# Editing a minibinder against bacterioferritin

The starting design was an 80-residue helical minibinder modelled against bacterioferritin, an iron-storage protein, from Gammaproteobacteria.

Target sequence: MKGDATVIKHLQEALKLELTAINQYFLHARIYEDMGFFELGKHEYNESIEEMQHADRFIQRILFLDALPNLQDLGRLRIGENPKEMLECDLAAEYEGHAHYKAAVKVCEEAGDYGTRDLFVEILSDEEEHIDYIETQLGLMESMGEHNYLQSQTGADINQIPETGNPEK

Starting design: GSSLLDELYDWNADFLENIFPSLSDEEAEEILEDQRAEIEEIIENGDFDDDDDDISSAEIEAAMRAMRSFWSRLGEKLRR

This is the structural model for those sequences.
Amino acid sequence: MKGDATVIKHLQEALKLELTAINQYFLHARIYEDMGFFELGKHEYNESIEEMQHADRFIQRILFLDALPNLQDLGRLRIGENPKEMLECDLAAEYEGHAHYKAAVKVCEEAGDYGTRDLFVEILSDEEEHIDYIETQLGLMESMGEHNYLQSQTGADINQIPETGNPEK
Amino acid sequence: GSSLLDELYDWNADFLENIFPSLSDEEAEEILEDQRAEIEEIIENGDFDDDDDDISSAEIEAAMRAMRSFWSRLGEKLRR
């Protein structure tokens, strides 16, 4: 189906944001695990998976609209040197995505592309959940102190493989 | 060797096999074979210290190059 050119432009920018997030969150997940903060690492890994799922949905929508997805335009990854900086880098990426997806919903409504509009609304909601998580972690660091917060993120048994999911569930 | 680069390979394989259904098995295998060869070359030519538990800046930069390569190859397959 031939898509609206402005809608496709916003889908391509969204794809670039998601590809950037996938790789940034993967690197942060491995860095958290290397530091021994396995709870942060598990959550970050799961976030990277969700961004992969978002990227797949954008790719499929672009293809459905008779366009070629641009996968060579990977954005700049923001890799922090410590857990607080990594959370702050992720939050900046989430705010950038949130602003773009919010604008894209309006573009889709103006073009009458309600299928793409609904896709952006769903992903916008997921971005807001990520923002809430990150802001909560930064708030806990402030209220508990960084050492106490990070101690809570080491997990219960360092010898176990962190595949059992989020222990907070 | 580099555990980061090995894990990156597994990560990209999981994407193609479990999340991204748009490629044939043959196309996905070709991308993964090319990426494995590239990662092996990076590890052989890089000065990565396997005895160090810390991920180095050099490893992160190598992973970023391999990530760009993977997505570029995927984009080429979608164009044919």
């Amino acid at each position: 189906m031939k898509g609206d050119a402005t809608v496709i432009k916003h889908l391509q920018e969204a794809l670039k944001l998601e590809l950037t997030a996938i790789n940034q969150y993967f690197l942060h997940a491995r860095i958290y695990e290397d530091m021994g903060f396995f709870e942060l690492g598990k959550h970050e890994y799961n976030e990277s998976i969700e961004e992969m799922q978002h990227a797949d949905r954008f790719i499929q929508r672009i293809l459905f609209l008779d366009a070629l997805p641009n996968l060579q335009d990977l954005g700049r990854l923001r890799i922090g040197e410590n857990p607080k900086e990594m959370l702050e880098c992720d939050l900046a990426a989430e705010y950038e995505g949130h602003a773009h997806y919010k604008a894209a919903v309006k573009v889709c409504e103006e073009a009458g592309d309600y299928g793409t509009r609904d896709l952006f609304v769903e992903i916008l909601s997921d971005e807001e959940e990520h923002i809430d998580y990150i802001e909560t972690q930064l708030g806990l660091m402030e209220s508990m102190g960084e050492h106490n917060y990070l101690q809570s993120q080491t997990g219960a048994d360092i010898n176990q493989i962190p595949e059992t999911g989020n222990p907070e569930k | 060797g580099s555990s980061l680069l090995d894990e990156l390979y597994d990560w990209n394989a999981d994407f193609l096999e479990n999340i991204f259904p748009s490629l044939s098995d043959e196309e996905a295998e070709e991308i993964l074979e090319d990426q494995r060869a590239e990662i092996e070359e990076i590890i052989e030519n890089g000065d990565f210290d396997d005895d160090d538990d810390d991920i180095s800046s050099a490893e992160i930069e190598a992973a970023m190059r391999a990530m760009r390569s993977f997505w570029s190859r995927l984009g080429e397959k979608l164009r044919r």

The binder's first and third helices lay across a largely hydrophobic target surface that included I22, F26, L27 and M52. Binder E7 formed a salt bridge with target R30, and loop residue I55 sat against target R30 and D34. The third helix also reached the target loop around L71 and L74.

All structures and binding changes here came from a computer model's assessment of each variant's interface, not from measurement.

## Step 1: I19M

Binder I19, in the first helix, touched target I49, M52 and Q53. The edit to methionine probably left the binder holding the target far less tightly, and was dropped. M19 lay against target Q53 and D56 instead, and binder S22 lost its hydrogen bond to target Q60. The flexible chain may have fitted the hydrophobic patch less well than branched isoleucine.

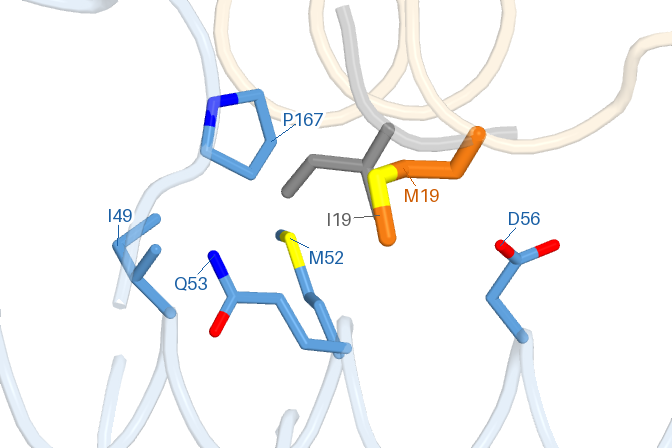
I19M near target I49, M52, Q53 and D56, with the old side chain gray, the new one orange and target residues blue. The close-ups each come from a single predicted structure, whose polar contacts are dashed; the description keeps to bonds found in a majority of the models.

## Step 2: D53G and W71I

Binder loop residue D53 only grazed target D34, while W71, in the third helix, rested on target L19, I22 and L71. Together the edits shifted predicted binding favorably, and the variant became the working design.

G53 still grazed target D34, and I71 met target L71, D73 and L74. Binder F15 gained contact with target L19 and I22, and binder I60 with target I31, although contacts with target Q53, D56 and Q60 were lost. Removing tryptophan may have made room for F15, and glycine may have eased charge repulsion, but neither edit was tested alone.

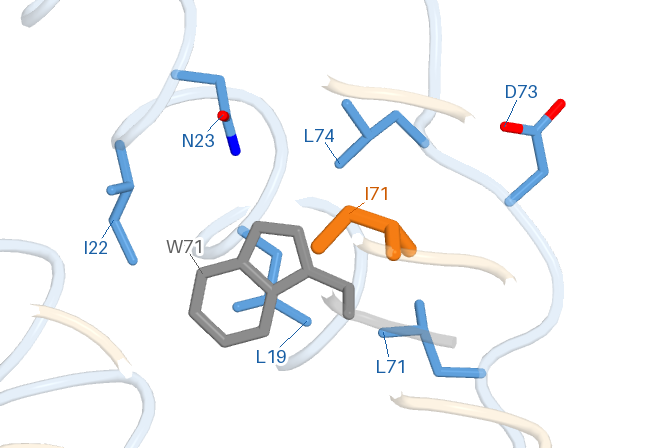
W71I beside target L19, I22, L71, D73 and L74.

## Step 3: L8Y and I19A

In the first helix, binder L8 touched target F26 and I19 touched target M52. The variant was predicted to bind worse and was set aside. Y8 stayed on target F26 and added a hydrogen bond to target N23, but A19 hardly reached the target, and binder M67 came off target F26. Lost hydrophobic packing may have outweighed the new bond.

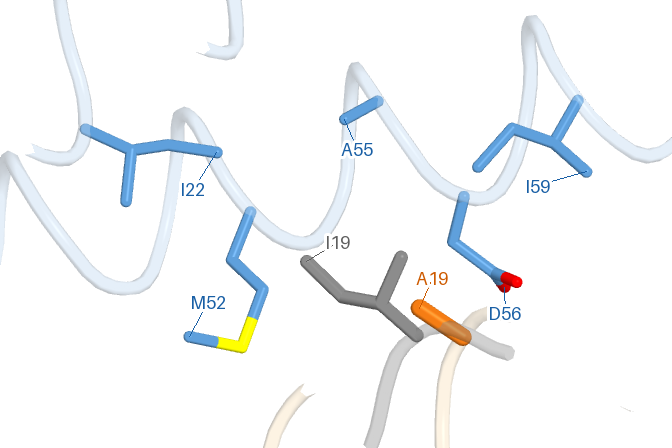
I19A near target M52, D56 and I59.

## Step 4: L78A

Binder L78, late in the third helix, leaned on target P69. The sequence containing alanine bound much more loosely in the model and was not kept. A78 merely brushed target L68 and L71, suggesting that a methyl group was too short to hold this end of the helix against the loop.

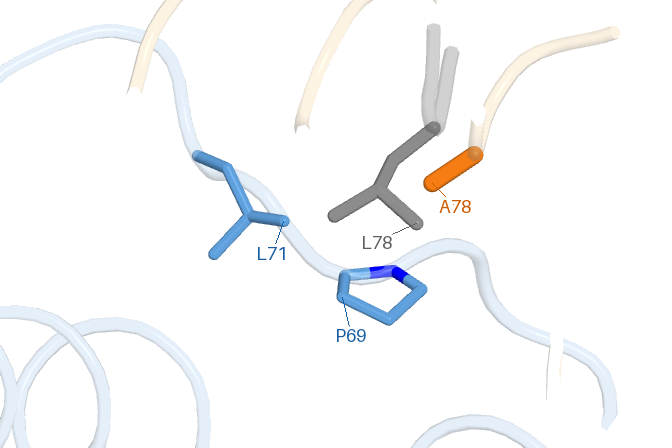
L78A beside target P69 and L71.

## Step 5: E7S

Binder E7, in the first helix, lay along target R30 and paired with its charge. Serine probably left the binder attached less tightly, so E7 stayed. S7 still touched target R30 and hydrogen-bonded to it, but a neutral hydroxyl was apparently a poor substitute for the salt bridge.

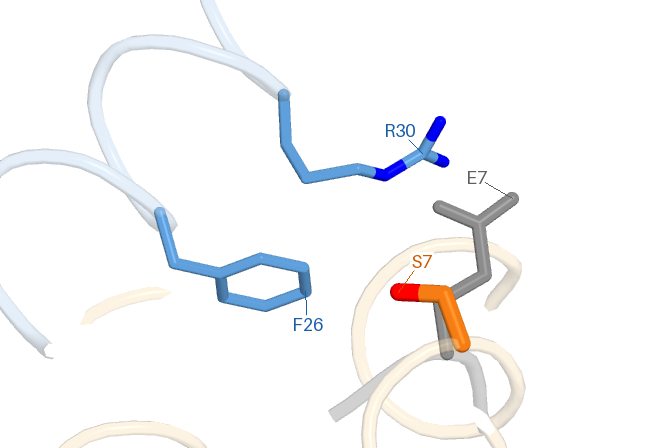
E7S with target F26 and R30.

## Step 6: F15Y and A63V

Binder F15 sat among target L19, I22 and M52, while A63, in the third helix, grazed target L27. Placed in the working design, the pair shifted predicted binding sharply for the worse and was discarded. The model found no reliable placement for the binder. Either a hydroxyl in a hydrophobic pocket or a branched residue within the helix could have been responsible.

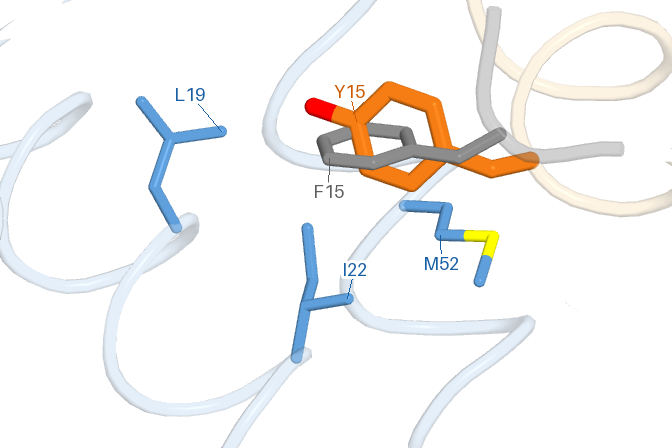
F15Y among target L19, I22 and M52.

## Step 7: F15K and M67F

Binder F15 occupied the same pocket, and M67, in the third helix, covered target N23, F26 and L27. The variant was expected to bind far worse and was dropped. Its position on the target was uncertain. Burying lysine's charge would be costly, though a rigid ring replacing methionine might also have fitted badly.

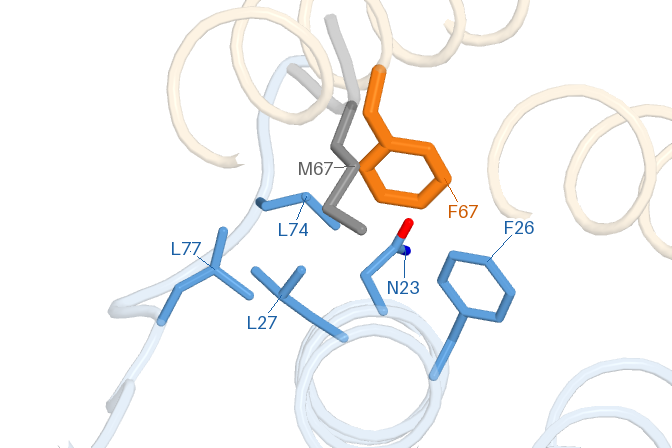
M67F, overlaid on the earlier design's pose, near target N23, F26 and L27.

## Step 8: G53P and R68Q

Binder G53 scarcely met target D34. Binder R68, in the third helix, formed a salt bridge with target D73, lay on target L74 and hydrogen-bonded to the backbone of target L74 and G75. The sequence containing both edits bound much more loosely in the prediction and was not kept.

Q68 touched target D73 and bonded to the backbone of target Q72 and L74, but the salt bridge was gone. That loss was a plausible cause, although P53, still barely in contact, may have strained the binder's loop.

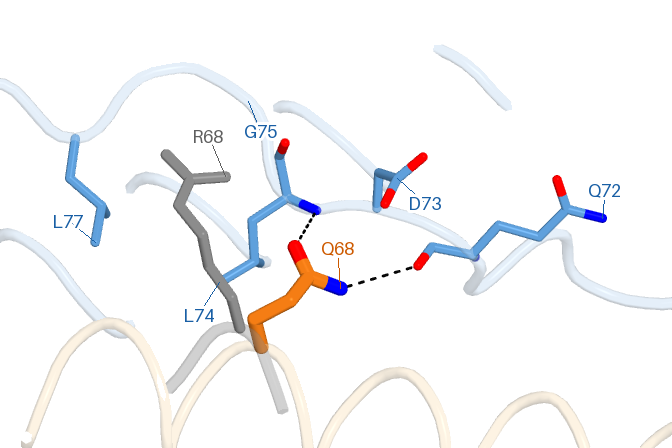
R68Q beside target Q72, D73, L74 and G75.

## Step 9: I55D

Binder I55 rested on target R30, I31 and D34, with a backbone hydrogen bond to D34. Aspartate probably left the binder gripping far less tightly, and I55 was retained. No dependable pose emerged. The edit removed a hydrophobic side chain and would have put a negative charge beside target D34, both likely penalties.

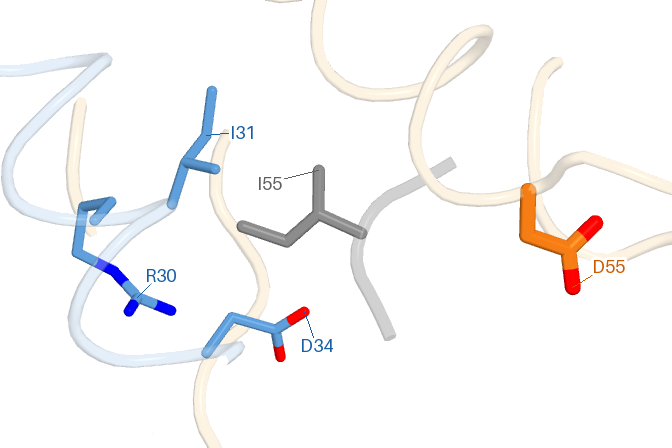
I55D, overlaid on the earlier design's pose, beside target R30, I31 and D34.

## Step 10: L4H

Binder L4, early in the first helix, touched target L27 and R30. Histidine shifted computed binding steeply downward and was discarded. The model could not place this variant with confidence. A polar ring presumably suited target L27 and the hydrocarbon stem of R30 less well than leucine.

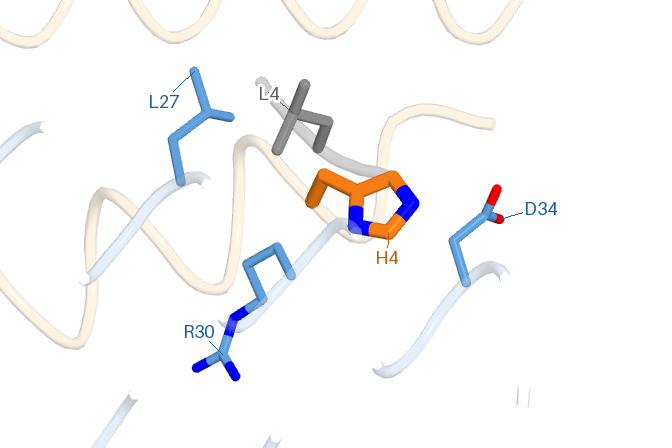
L4H near target L27, R30 and D34.

## Step 11: R68A

Binder R68 engaged target D73, L74 and G75 through charge, packing and backbone hydrogen bonds. The alanine variant was predicted to bind far worse, so R68 stayed. Its pose was unresolved. This single edit supported the inference from step 8 that arginine's reach and charge anchored the binder to the target loop.

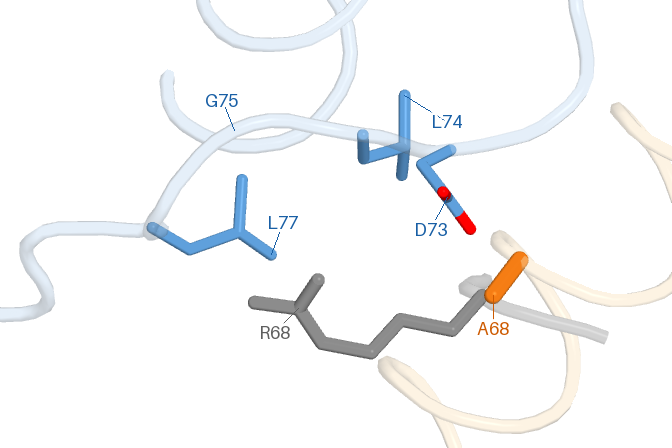
R68A beside target D73, L74, G75 and L77.

## Step 12: I39L

Binder I39, in the second helix, had no consistent contact with the target. The sequence containing leucine bound more tightly in the model and became the working design. L39 also stayed clear of the target, so contacts did not explain the gain. Leucine may have favored the helix or the binder's internal packing.

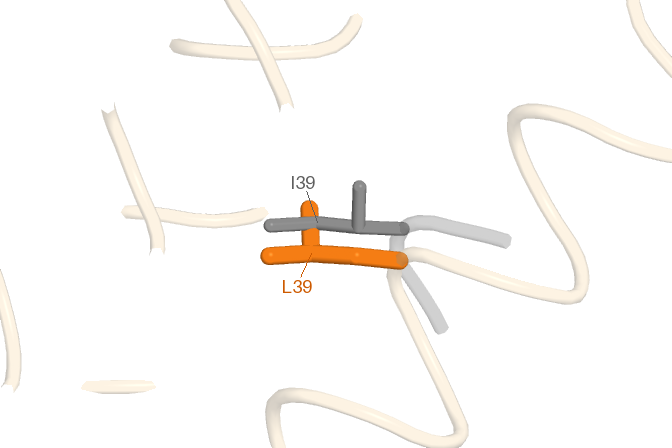
I39L, with no target residue close enough to draw.

## Step 13: W11F and N18V

In the first helix, binder W11 touched target I22, F26, Y45, S48, I49 and M52, and N18 touched target M52. The edits probably left the binder holding on more tightly, and both entered the working design.

F11 kept tryptophan's partners except target I49, and V18 stayed on target M52. Binder L4 regained target F26, and binder F15 reached target A55. The smaller ring may have let the helix settle, and valine may have suited methionine better than a polar amide, but their contributions were not separated.

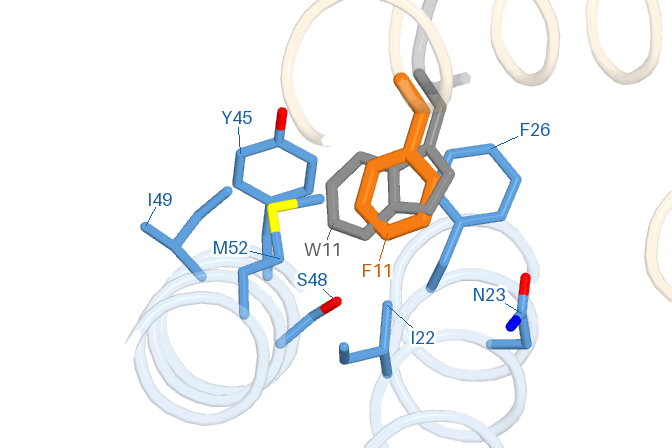
W11F among target I22, F26, Y45, S48, I49 and M52.

## Step 14: E7S and D10E

Binder E7 paired with target R30 while lying near the like charge of target E33, and binder D10 made no lasting target contact. The edits shifted predicted binding unfavorably and were set aside. S7 again hydrogen-bonded to target R30, E10 stayed out of contact, and the packing that L4 and F15 gained in step 13 disappeared. As in step 5, losing the salt bridge was the likely cost.

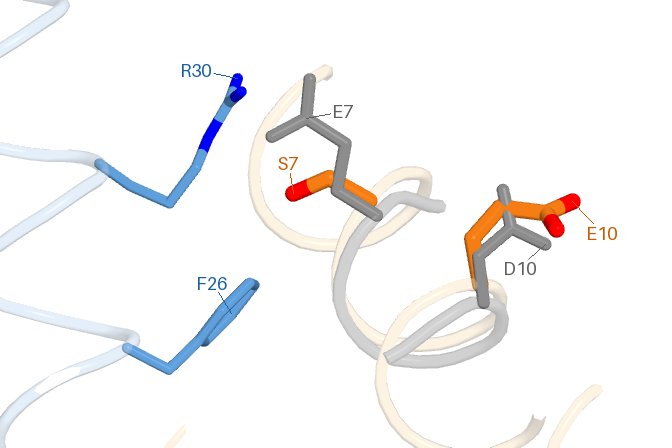
E7S and D10E, shown with target F26 and R30.

## Step 15: I55N and M64R

Binder I55 lay on target R30 and D34, and M64, in the third helix, touched target L77. The variant was expected to bind far worse and was dropped. It had no trustworthy pose. Both edits made hydrophobic contact residues polar, and either could have caused the decline.

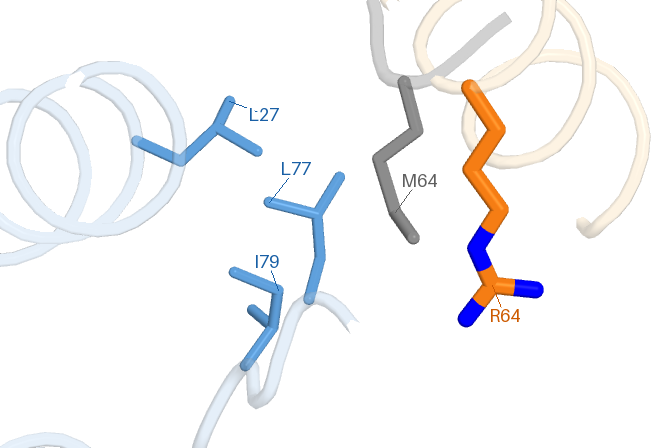
M64R, overlaid on the earlier design's pose, near target L27, L77 and I79.

## Step 16: E7A and I71K

Binder E7 held its salt bridge to target R30, and binder I71 touched target L19, L71, D73 and L74. The sequence containing both edits bound much more loosely in the prediction and was not kept. A7 touched target R30 without a charge pair, while K71 retained only target L19. New contacts by binder I19, F20 and S72 apparently did not offset these losses.

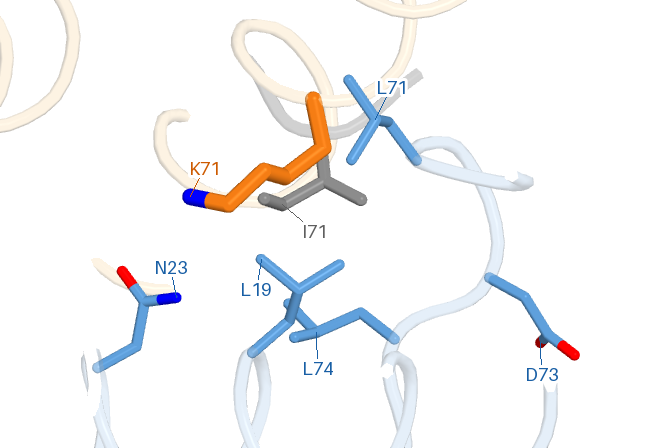
I71K near target L19, L71, D73 and L74.

## The final design

The best design was the one from step 13, carrying W11F, N18V, I39L, D53G and W71I. It was predicted to bind far better than the start, with a confidently modelled interface.

Final design: GSSLLDELYDFNADFLEVIFPSLSDEEAEEILEDQRAELEEIIENGDFDDDDGDISSAEIEAAMRAMRSFISRLGEKLRR

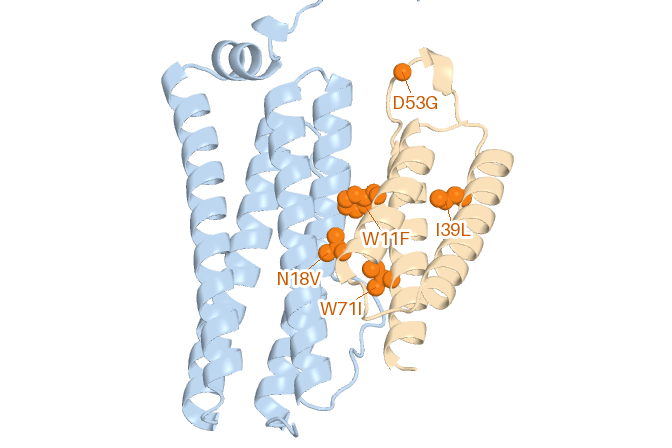
The final complex, with the target pale blue, the binder pale orange and side chains that differ from the start as orange spheres.

## What this target wants

The predictions favored hydrophobic coverage of the target's helices. Binder F11 and F15 supplied aromatic rings around target I22 and M52, while binder L4, L8 and M67 covered the patch at target F26 and L27. Binder I55 against target R30 and D34, I71 against the target's L71 loop, and L78 on target P69 extended that packing. Designs with smaller residues replacing the tryptophans at 11 and 71 were favored, though each edit came with a partner.

The model also favored two charge pairs: binder E7 with target R30, and binder R68 with target D73. It disfavored removing either charge, shortening L78, putting methionine at 19, or placing histidine at 4 or aspartate at 55. Polar or charged residues at binder positions 15, 64 and 71 also looked best avoided, though that evidence came only from paired edits.